Designing a minibinder against a bacterial acyl-CoA thioesterase

The target is a bacterial acyl-CoA thioesterase, an enzyme that hydrolyzes acyl-CoA thioesters. The site combines an exposed beta strand, a neighboring helix and the loops around them.

Target sequence: MSPPRFPRSAPATHDPPHGGPGAIIERGTVHLPLLPNIVELRVRYAETDQMGVVYHANYLVWCEVGRTEFIRSLGSSYASLEREGVMLAVSDATLRFHAPARYDDAIVIETTIKNVRSRSIVFGYEIFRQDAEARKRLVTARTALIALDSAGRPRSMPTSLLDLFRGRE

The starting binder, 68 residues long: GKRYEREVPLSDNTRIVFELEVLGENDFILRFRLPRDGGSPPPYIFVGESDELVEIAEEFLEEVLAAS

In silico complex, binder last:
Amino acid sequence: MSPPRFPRSAPATHDPPHGGPGAIIERGTVHLPLLPNIVELRVRYAETDQMGVVYHANYLVWCEVGRTEFIRSLGSSYASLEREGVMLAVSDATLRFHAPARYDDAIVIETTIKNVRSRSIVFGYEIFRQDAEARKRLVTARTALIALDSAGRPRSMPTSLLDLFRGRE
Amino acid sequence: GKRYEREVPLSDNTRIVFELEVLGENDFILRFRLPRDGGSPPPYIFVGESDELVEIAEEFLEEVLAAS
């Protein structure tokens, strides 16, 4: 007997907002929100205390992984931005802990852009433990980043970078 | 919920403010931010400095949560 081809996914937890019928998306005139970037990883021993529980502050590292991969998925990277004289520095972060993770848990990091300004960007994060067909929310977070020049002074991001973050490319 | 705050220096003398709000068992909010405007050095955002920030944040959480 073969196992089922497709296991059932977890049910949706809410209805998304409905767009009206007939909405038209015109190229170059409507900016759609960027989809979340998804990173999957497993908890390593180095990330846990002696009881196998993930250090709370380790979620900051996972946020960094999430936003770094988001930027890379847009065709950029921290390294290329720094070569162009743009540094992104975290000025502020907020994390809410809902449940712990343990060694060898399967982790899903969903990263989104929450706000983009000429000199700053806010990323949001939802971090889950993936069980068979369900997810357990572990942490929700936000980080605010400020664009700096090589002397550490605030600067405007290049227009091309702003367009990437706003989904205009 | 009870709120805790601590301002700490990093190895380069940048100052970071940690804030913790405890909402219940296994439910809390951690925030960190730069202290004040006006000549503060830029925060570290990457690689080696990220490890230092993580270590200091964990020390703060352990101290506050153990005391609460």
């Amino acid at each position: 007997m073969s196992p089922p081809r497709f296991p059932r996914s977890a049910p949706a937890t809410h209805d998304p907002p409905h767009g009206g019928p007939g909405a038209i998306i015109e190229r170059g005139t409507v900016h759609l929100p960027l989809l979340p970037n998804i990173v999957e990883l497993r908890v390593r021993y180095a990330e846990t205390d002696q009881m196998g529980v993930v250090y709370h502050a380790n979620y900051l590292v996972w946020c960094e992984v999430g936003r770094t991969e988001f930027i890379r998925s847009l065709g950029s990277s921290y390294a290329s931005l720094e070569r162009e004289g743009v540094m992104l520095a975290v000025s502020d972060a907020t994390l809410r802990f809902h449940a712990p993770a343990r060694y060898d848990d399967a982790i899903v990091i969903e990263t989104t852009i929450k706000n983009v300004r000429s000199r700053s960007i806010v990323f949001g994060y939802e971090i889950f433990r993936q069980d068979a067909e369900a997810r357990k929310r572990l942490v929700t977070a936000r980080t605010a980043l400020i664009a700096l020049d090589s002397a550490g002074r605030p600067r405007s991001m290049p227009t091309s970078l702003l367009d990437l973050f706003r989904g205009r490319e | 919920g009870k709120r805790y705050e601590r301002e700490v220096p990093l190895s380069d003398n940048t100052r970071i403010v940690f804030e913790l709000e405890v909402l219940g068992e296994n439910d809390f909010i951690l925030r960190f931010r730069l202290p004040r405007d006006g000549g503060s050095p830029p925060p570290y955002i990457f690689v080696g400095e990220s490890d230092e920030l993580v270590e200091i944040a964990e020390e703060f959480l352990e101290e506050v949560l153990a005391a609460s």

Every structure and binding outcome here is a computational prediction, with no experimental measurement behind it.

At the start, the binder's third strand pairs with the target's exposed strand through backbone hydrogen bonds to S91, A93, L95 and F97. Binder D27 and R31 form salt bridges with target R96 and D92, and the binder's helix rests against target Y55, H56 and A57. Each step mutates the incumbent, meaning the best binder so far, and is judged against it.

Step 1 is E58Q, in the binder's helix. The glutamate lies against target Y55 and hydrogen bonds to the backbone of target H56 and A57. The variant ranks better and becomes the incumbent. Glutamine keeps those contacts and adds packing against target A57. A neutral amide probably provides the hydrogen bonds at a lower cost of burial than a charged carboxylate.

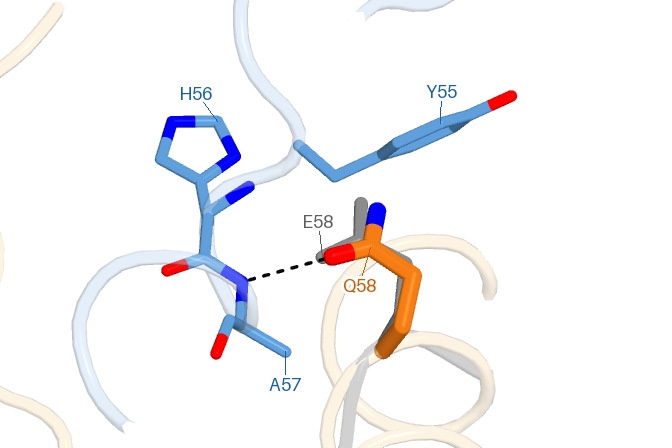
E58Q beside target Y55, H56 and A57, with the old side chain gray, the new one orange and target residues blue. Here and below, any dashes link polar atoms that lie close in one sampled model; the description keeps to bonds found in a majority of the models.

Step 2 combines E49N and Q58Y. Binder loop residue E49 forms a salt bridge with target R67 but sits near the like-charged E64, while Q58 makes the contacts just described. Predicted affinity is far lower. N49 finds no lasting partner, and Y58 retains only the contact with target Y55. The lost hydrogen bonds at 58 are a likely cause, though either mutation could contribute.

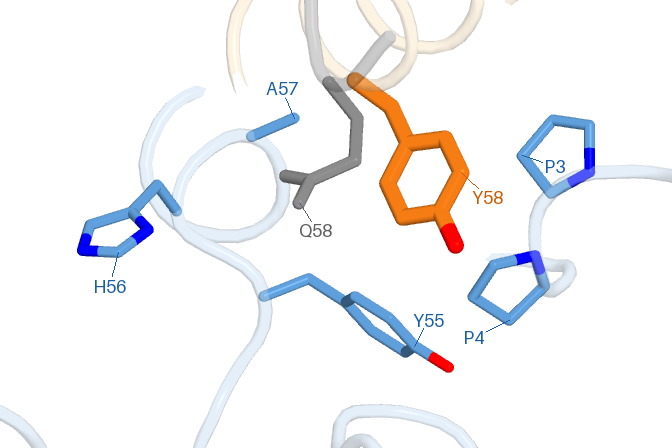
Q58Y with target Y55, H56 and A57, along with P3 and P4.

Step 3 tries N26E on a binder loop residue that rests against target P100. The ranking is about the same, so the incumbent stays. The glutamate only grazes target F97 through P100, and its charge apparently finds nothing to pair with.

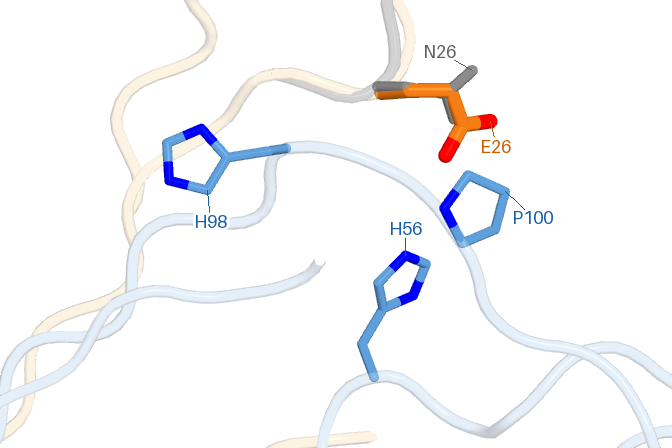
N26E near target H56, H98 and P100.

Step 4 makes R31G and E49K, replacing the binder's salt bridge partners for target D92 and R67. The pair is predicted to weaken binding. G31 hardly reaches the target strand, and K49 holds no steady contact. Losing the bridges may be responsible, and glycine's flexibility could also loosen the pairing strand.

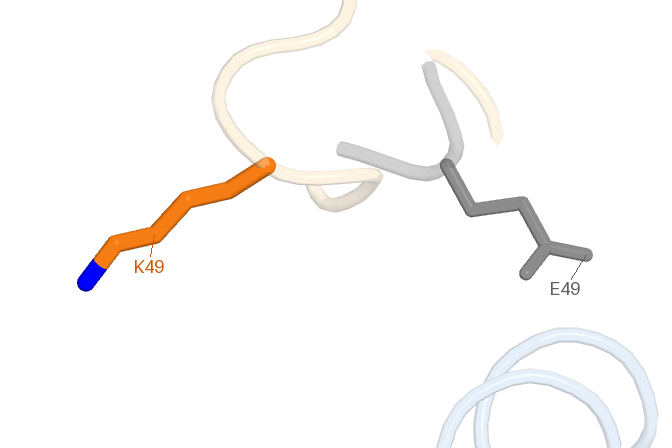
E49K, with the old binder laid onto the new pose and no target residue close enough to draw.

Step 5 joins L34Q to E49K. Binder L34, in a loop, brushes target S91, and E49 lies by target E64 and R67. Predicted affinity is essentially unchanged, and neither mutation is kept. Q34 still brushes S91 and K49 just reaches E64. Elsewhere, binder Y44 and I45 gain packing while R31 loses its bridge, so gains and losses may cancel. This also hints that R31G was the costlier part of step 4.

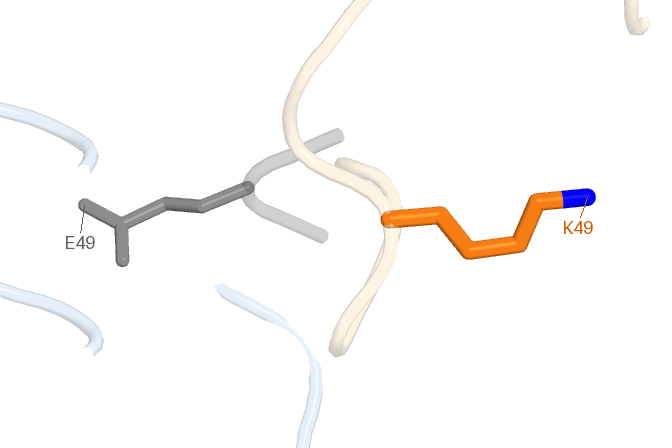
E49K in the L34Q variant, with the old binder overlaid on the new pose and no target residue within drawing range.

Step 6 brings P42Y and F46M to the binder's long loop. P42 has no stable contact, and F46 lightly touches target L88 and A89. This design ranks better, and both mutations carry forward. Y42 only skims target G152, and M46 has no steady partner, so their contacts do not explain the gain. Binder E49 is no longer close to target E64, which suggests that a shift in the loop relieves some repulsion.

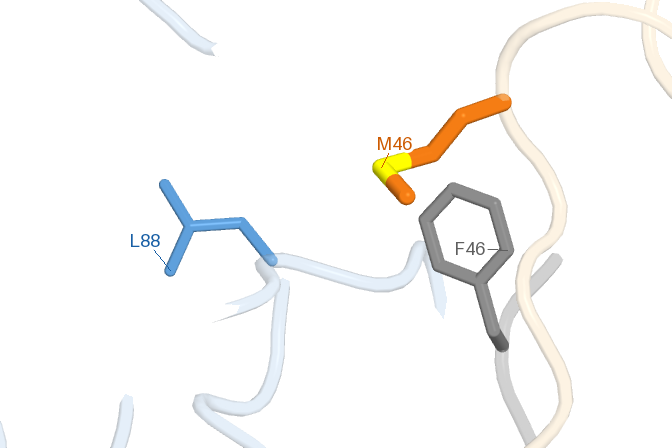
F46M near target L88, with the old binder laid onto the new pose.

Step 7 is Q58F, replacing the glutamine that bonds to the backbone of target H56 and A57. It ranks worse. The ring lies against target Y55 but cannot make those hydrogen bonds. With no second mutation involved, this is cleaner evidence that the start of the target helix prefers a polar partner.

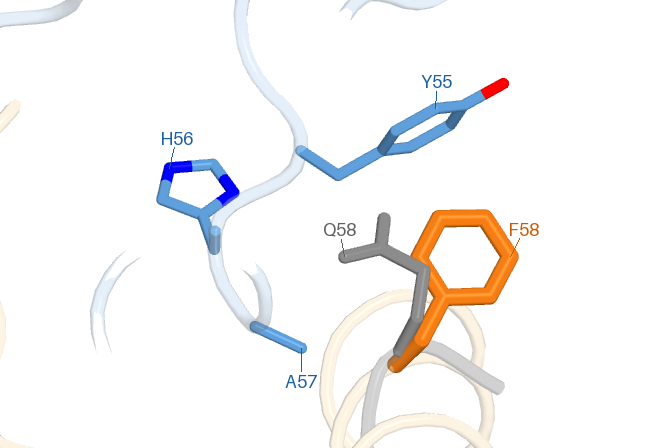
Q58F beside target Y55, H56 and A57.

Step 8 makes L65V near the end of the binder's helix, where leucine just reaches target H56. Predicted affinity is lower. Valine has no consistent target contact. So faint a contact may not be the whole explanation, since beta-branched valine is also a poorer helix former.

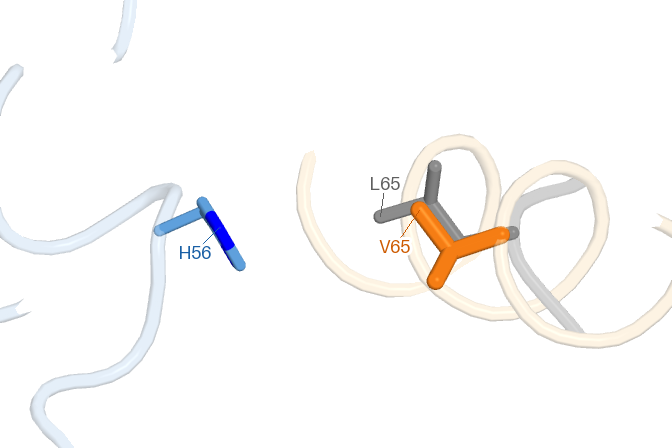
L65V near target H56.

Step 9 is F32V, in the pairing strand. Binder F32 sits against target L60, V90 and A93 and shares a backbone hydrogen bond with A93. The variant ranks far worse. It cannot be placed on the target with confidence, so there are no new contacts to interpret. Valine is plausibly too short to fill the space between the target's strand and helix.

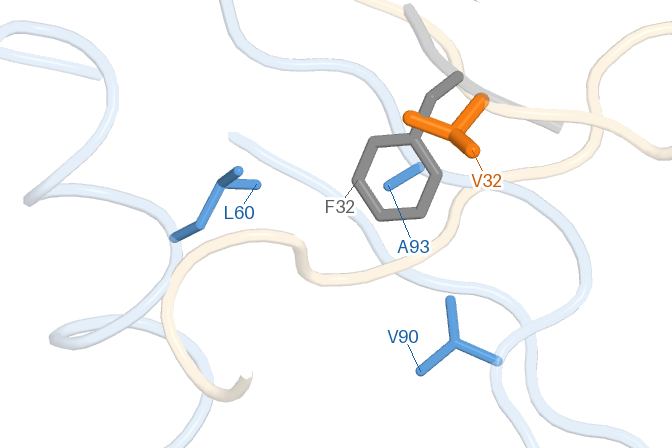
F32V with target L60, V90 and A93, the variant laid onto the earlier design's pose.

Step 10 pairs L34T with A57D. Binder L34 makes a backbone hydrogen bond with target S91, and the binder's own A57, in its helix, lightly touches target A57 and L60. The mutations are predicted to weaken binding greatly. T34 loses its contact, D57 presses against target A57, and binder Q58 loses its bond to target H56. A carboxylate on this nonpolar surface is probably costly, but its effect cannot be separated from that of L34T.

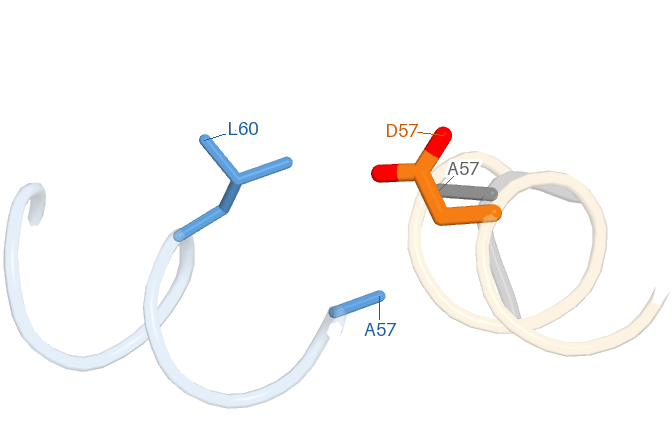
Binder mutation A57D beside target A57 and L60.

Step 11 changes two strand neighbors with F28P and I29L. Binder F28 contacts target H56 and F97 and pairs with the F97 backbone, while I29 lies against target R96. Predicted affinity is much lower. P28 keeps the F97 packing and backbone bond but loses H56, and L29 touches target T94 and R96. Proline is the likelier culprit, as it removes an aromatic ring and fits strands poorly, though it is not tested alone.

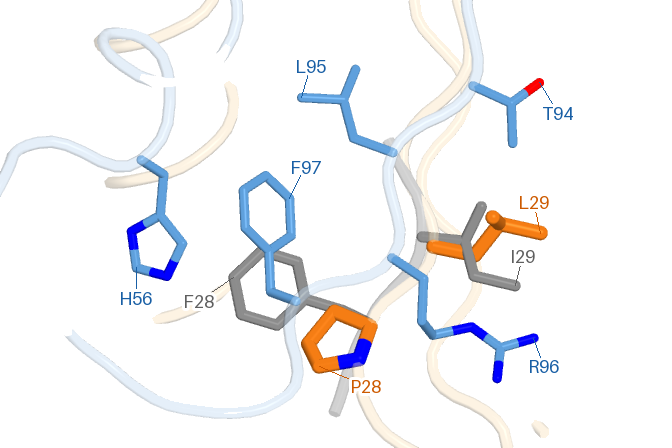
F28P and I29L with target H56 and T94 through F97.

Step 12 is Q58V, again replacing the glutamine that engages target Y55, H56 and A57. It ranks far worse. Valine merely grazes target A57, and binder F32 and V54 lose some packing too. It gives up both the hydrogen bonds and the Y55 contact, which may be why it costs more than phenylalanine does.

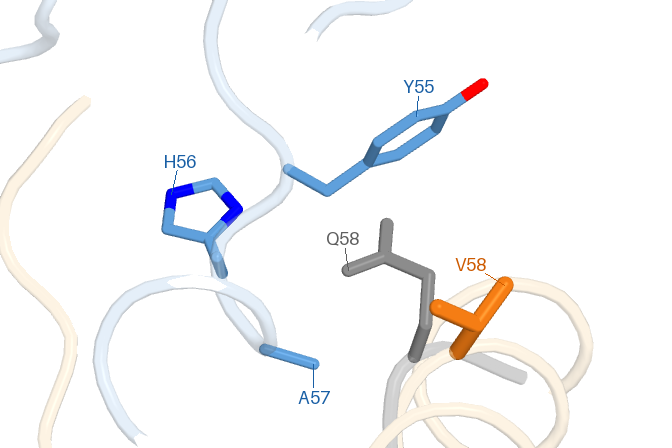
Q58V beside target Y55, H56 and A57.

Step 13 combines L23Q and V54M. Binder L23, on the second strand, brushes target R96, and V54, in the helix, nestles against target A57, L60 and V61. The result ranks worse. Q23 still brushes R96, while M54 keeps L60 and V61 but loses A57. Either a poorer fit at 54 or a less stable binder sheet could account for it.

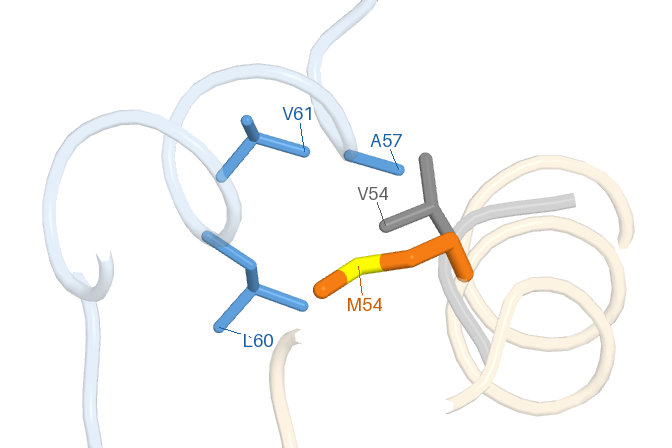
V54M with target A57, L60 and V61.

Step 14 makes E49L and L61F. In the incumbent, E49 has no regular partner and L61 leans on target H56. The pair is predicted to strengthen binding, and both are kept. L49 now meets target L60, and F61 spans target H56 and F97, while binder F28 loses its H56 contact. Binder Y42 and M46 gain backbone hydrogen bonds to target G152 and V90. Broader nonpolar coverage and a better seated loop probably both help, and neither mutation can be credited alone.

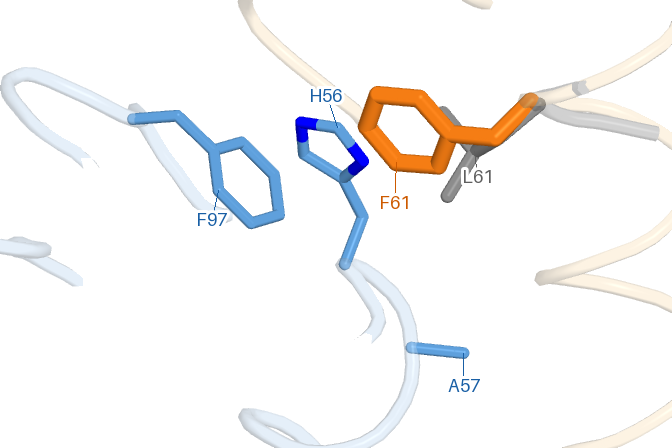
L61F with target H56, A57 and F97.

Step 15 is F32L, replacing the ring that contacts target L60, V90 and A93. Predicted affinity is higher, making this the incumbent. Leucine keeps the L60 packing and the backbone bond to A93. Binder R31 regains its bridge to target D92, and binder P43 and Y44 settle against target P154 and A89, although the backbone bond to target S91 is lost. Set beside F32V, this suggests that the position needs nonpolar reach more than aromaticity, and that a slimmer side chain lets its neighbors adjust.

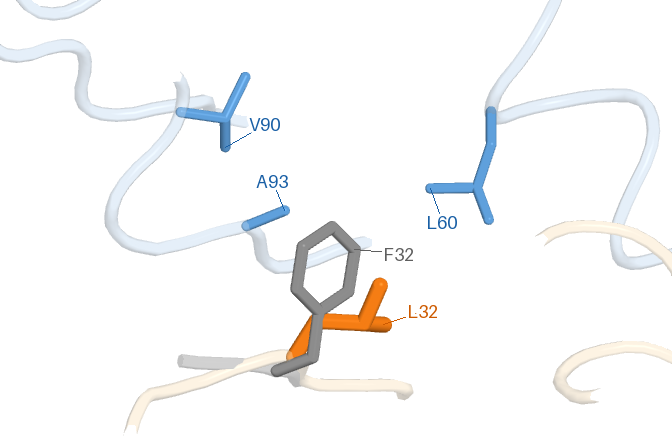
F32L with target L60, V90 and A93.

Step 16 tries I45K. This binder loop residue lies against target V90 and S91 and pairs with the V90 backbone. The variant ranks far worse. Lysine makes no lasting contact, and binder L32, P43 and Y44 lose their packing against target L60, P154 and L148. The isoleucine seems to anchor the loop in a way that a flexible, charged side chain cannot.

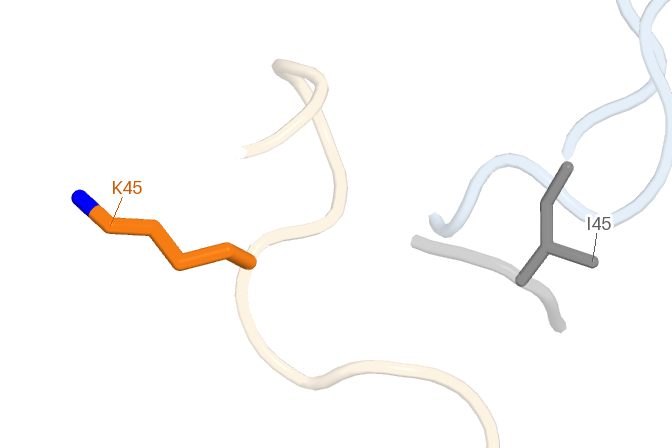
I45K, with the old binder laid onto the new pose and no target residue near enough to show.

Step 17 pairs N26E with V54L. Binder N26 rests on target P100, and V54 now only skims target A57 and V61. Predicted affinity hardly moves, and the incumbent stays. E26 keeps the P100 contact, and L54 fits against target A57, L60 and V61, while binder Q58 loses its packing on target A57. One contact may simply be traded for another.

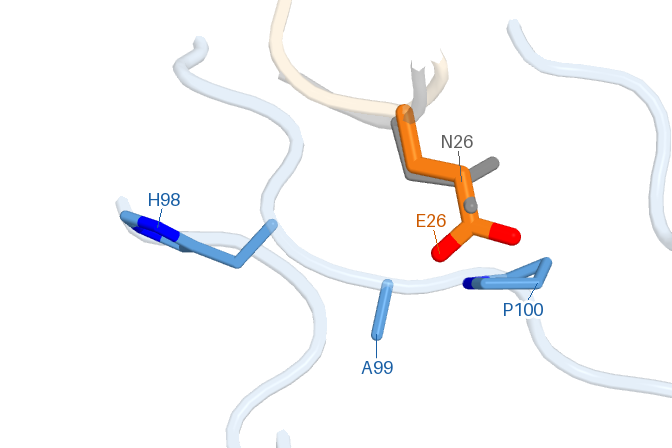
N26E near target H98, A99 and P100.

The best design overall comes from step 15 and carries F32L, P42Y, F46M, E49L, E58Q and L61F. It ranks far better than the start, and its interface is predicted with confidence.

Final sequence: GKRYEREVPLSDNTRIVFELEVLGENDFILRLRLPRDGGSPYPYIMVGLSDELVEIAQEFFEEVLAAS

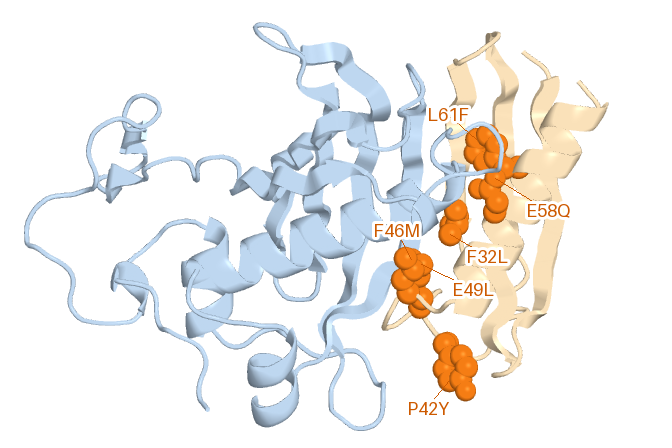
The final complex, with the target pale blue, the binder pale orange and side chains that differ from the start as orange spheres.

For this target, the predictions favor a binder strand whose positions 28, 30 and 32 pair with the backbone of target F97, L95 and A93, with binder D27 and R31 matching the charges of target R96 and D92. Position 32 needs a nonpolar side chain long enough to reach target L60, and leucine does best of those tried. They also favor a largely nonpolar binder loop, with I45 and M46 at target V90, P43 and Y44 against target P154 and L148, and L49 against target L60 and V61. In the binder's helix, the preferred residues are glutamine at 58, bonding to the backbone of target H56 and A57, phenylalanine at 61, covering target H56 and F97, and leucine at 65.

The predictions argue most directly against valine at binder positions 32, 58 and 65, an aromatic ring at 58 and lysine at 45. Proline or glycine in the pairing strand and aspartate at binder position 57 also look worth avoiding, though that evidence comes only from paired mutations.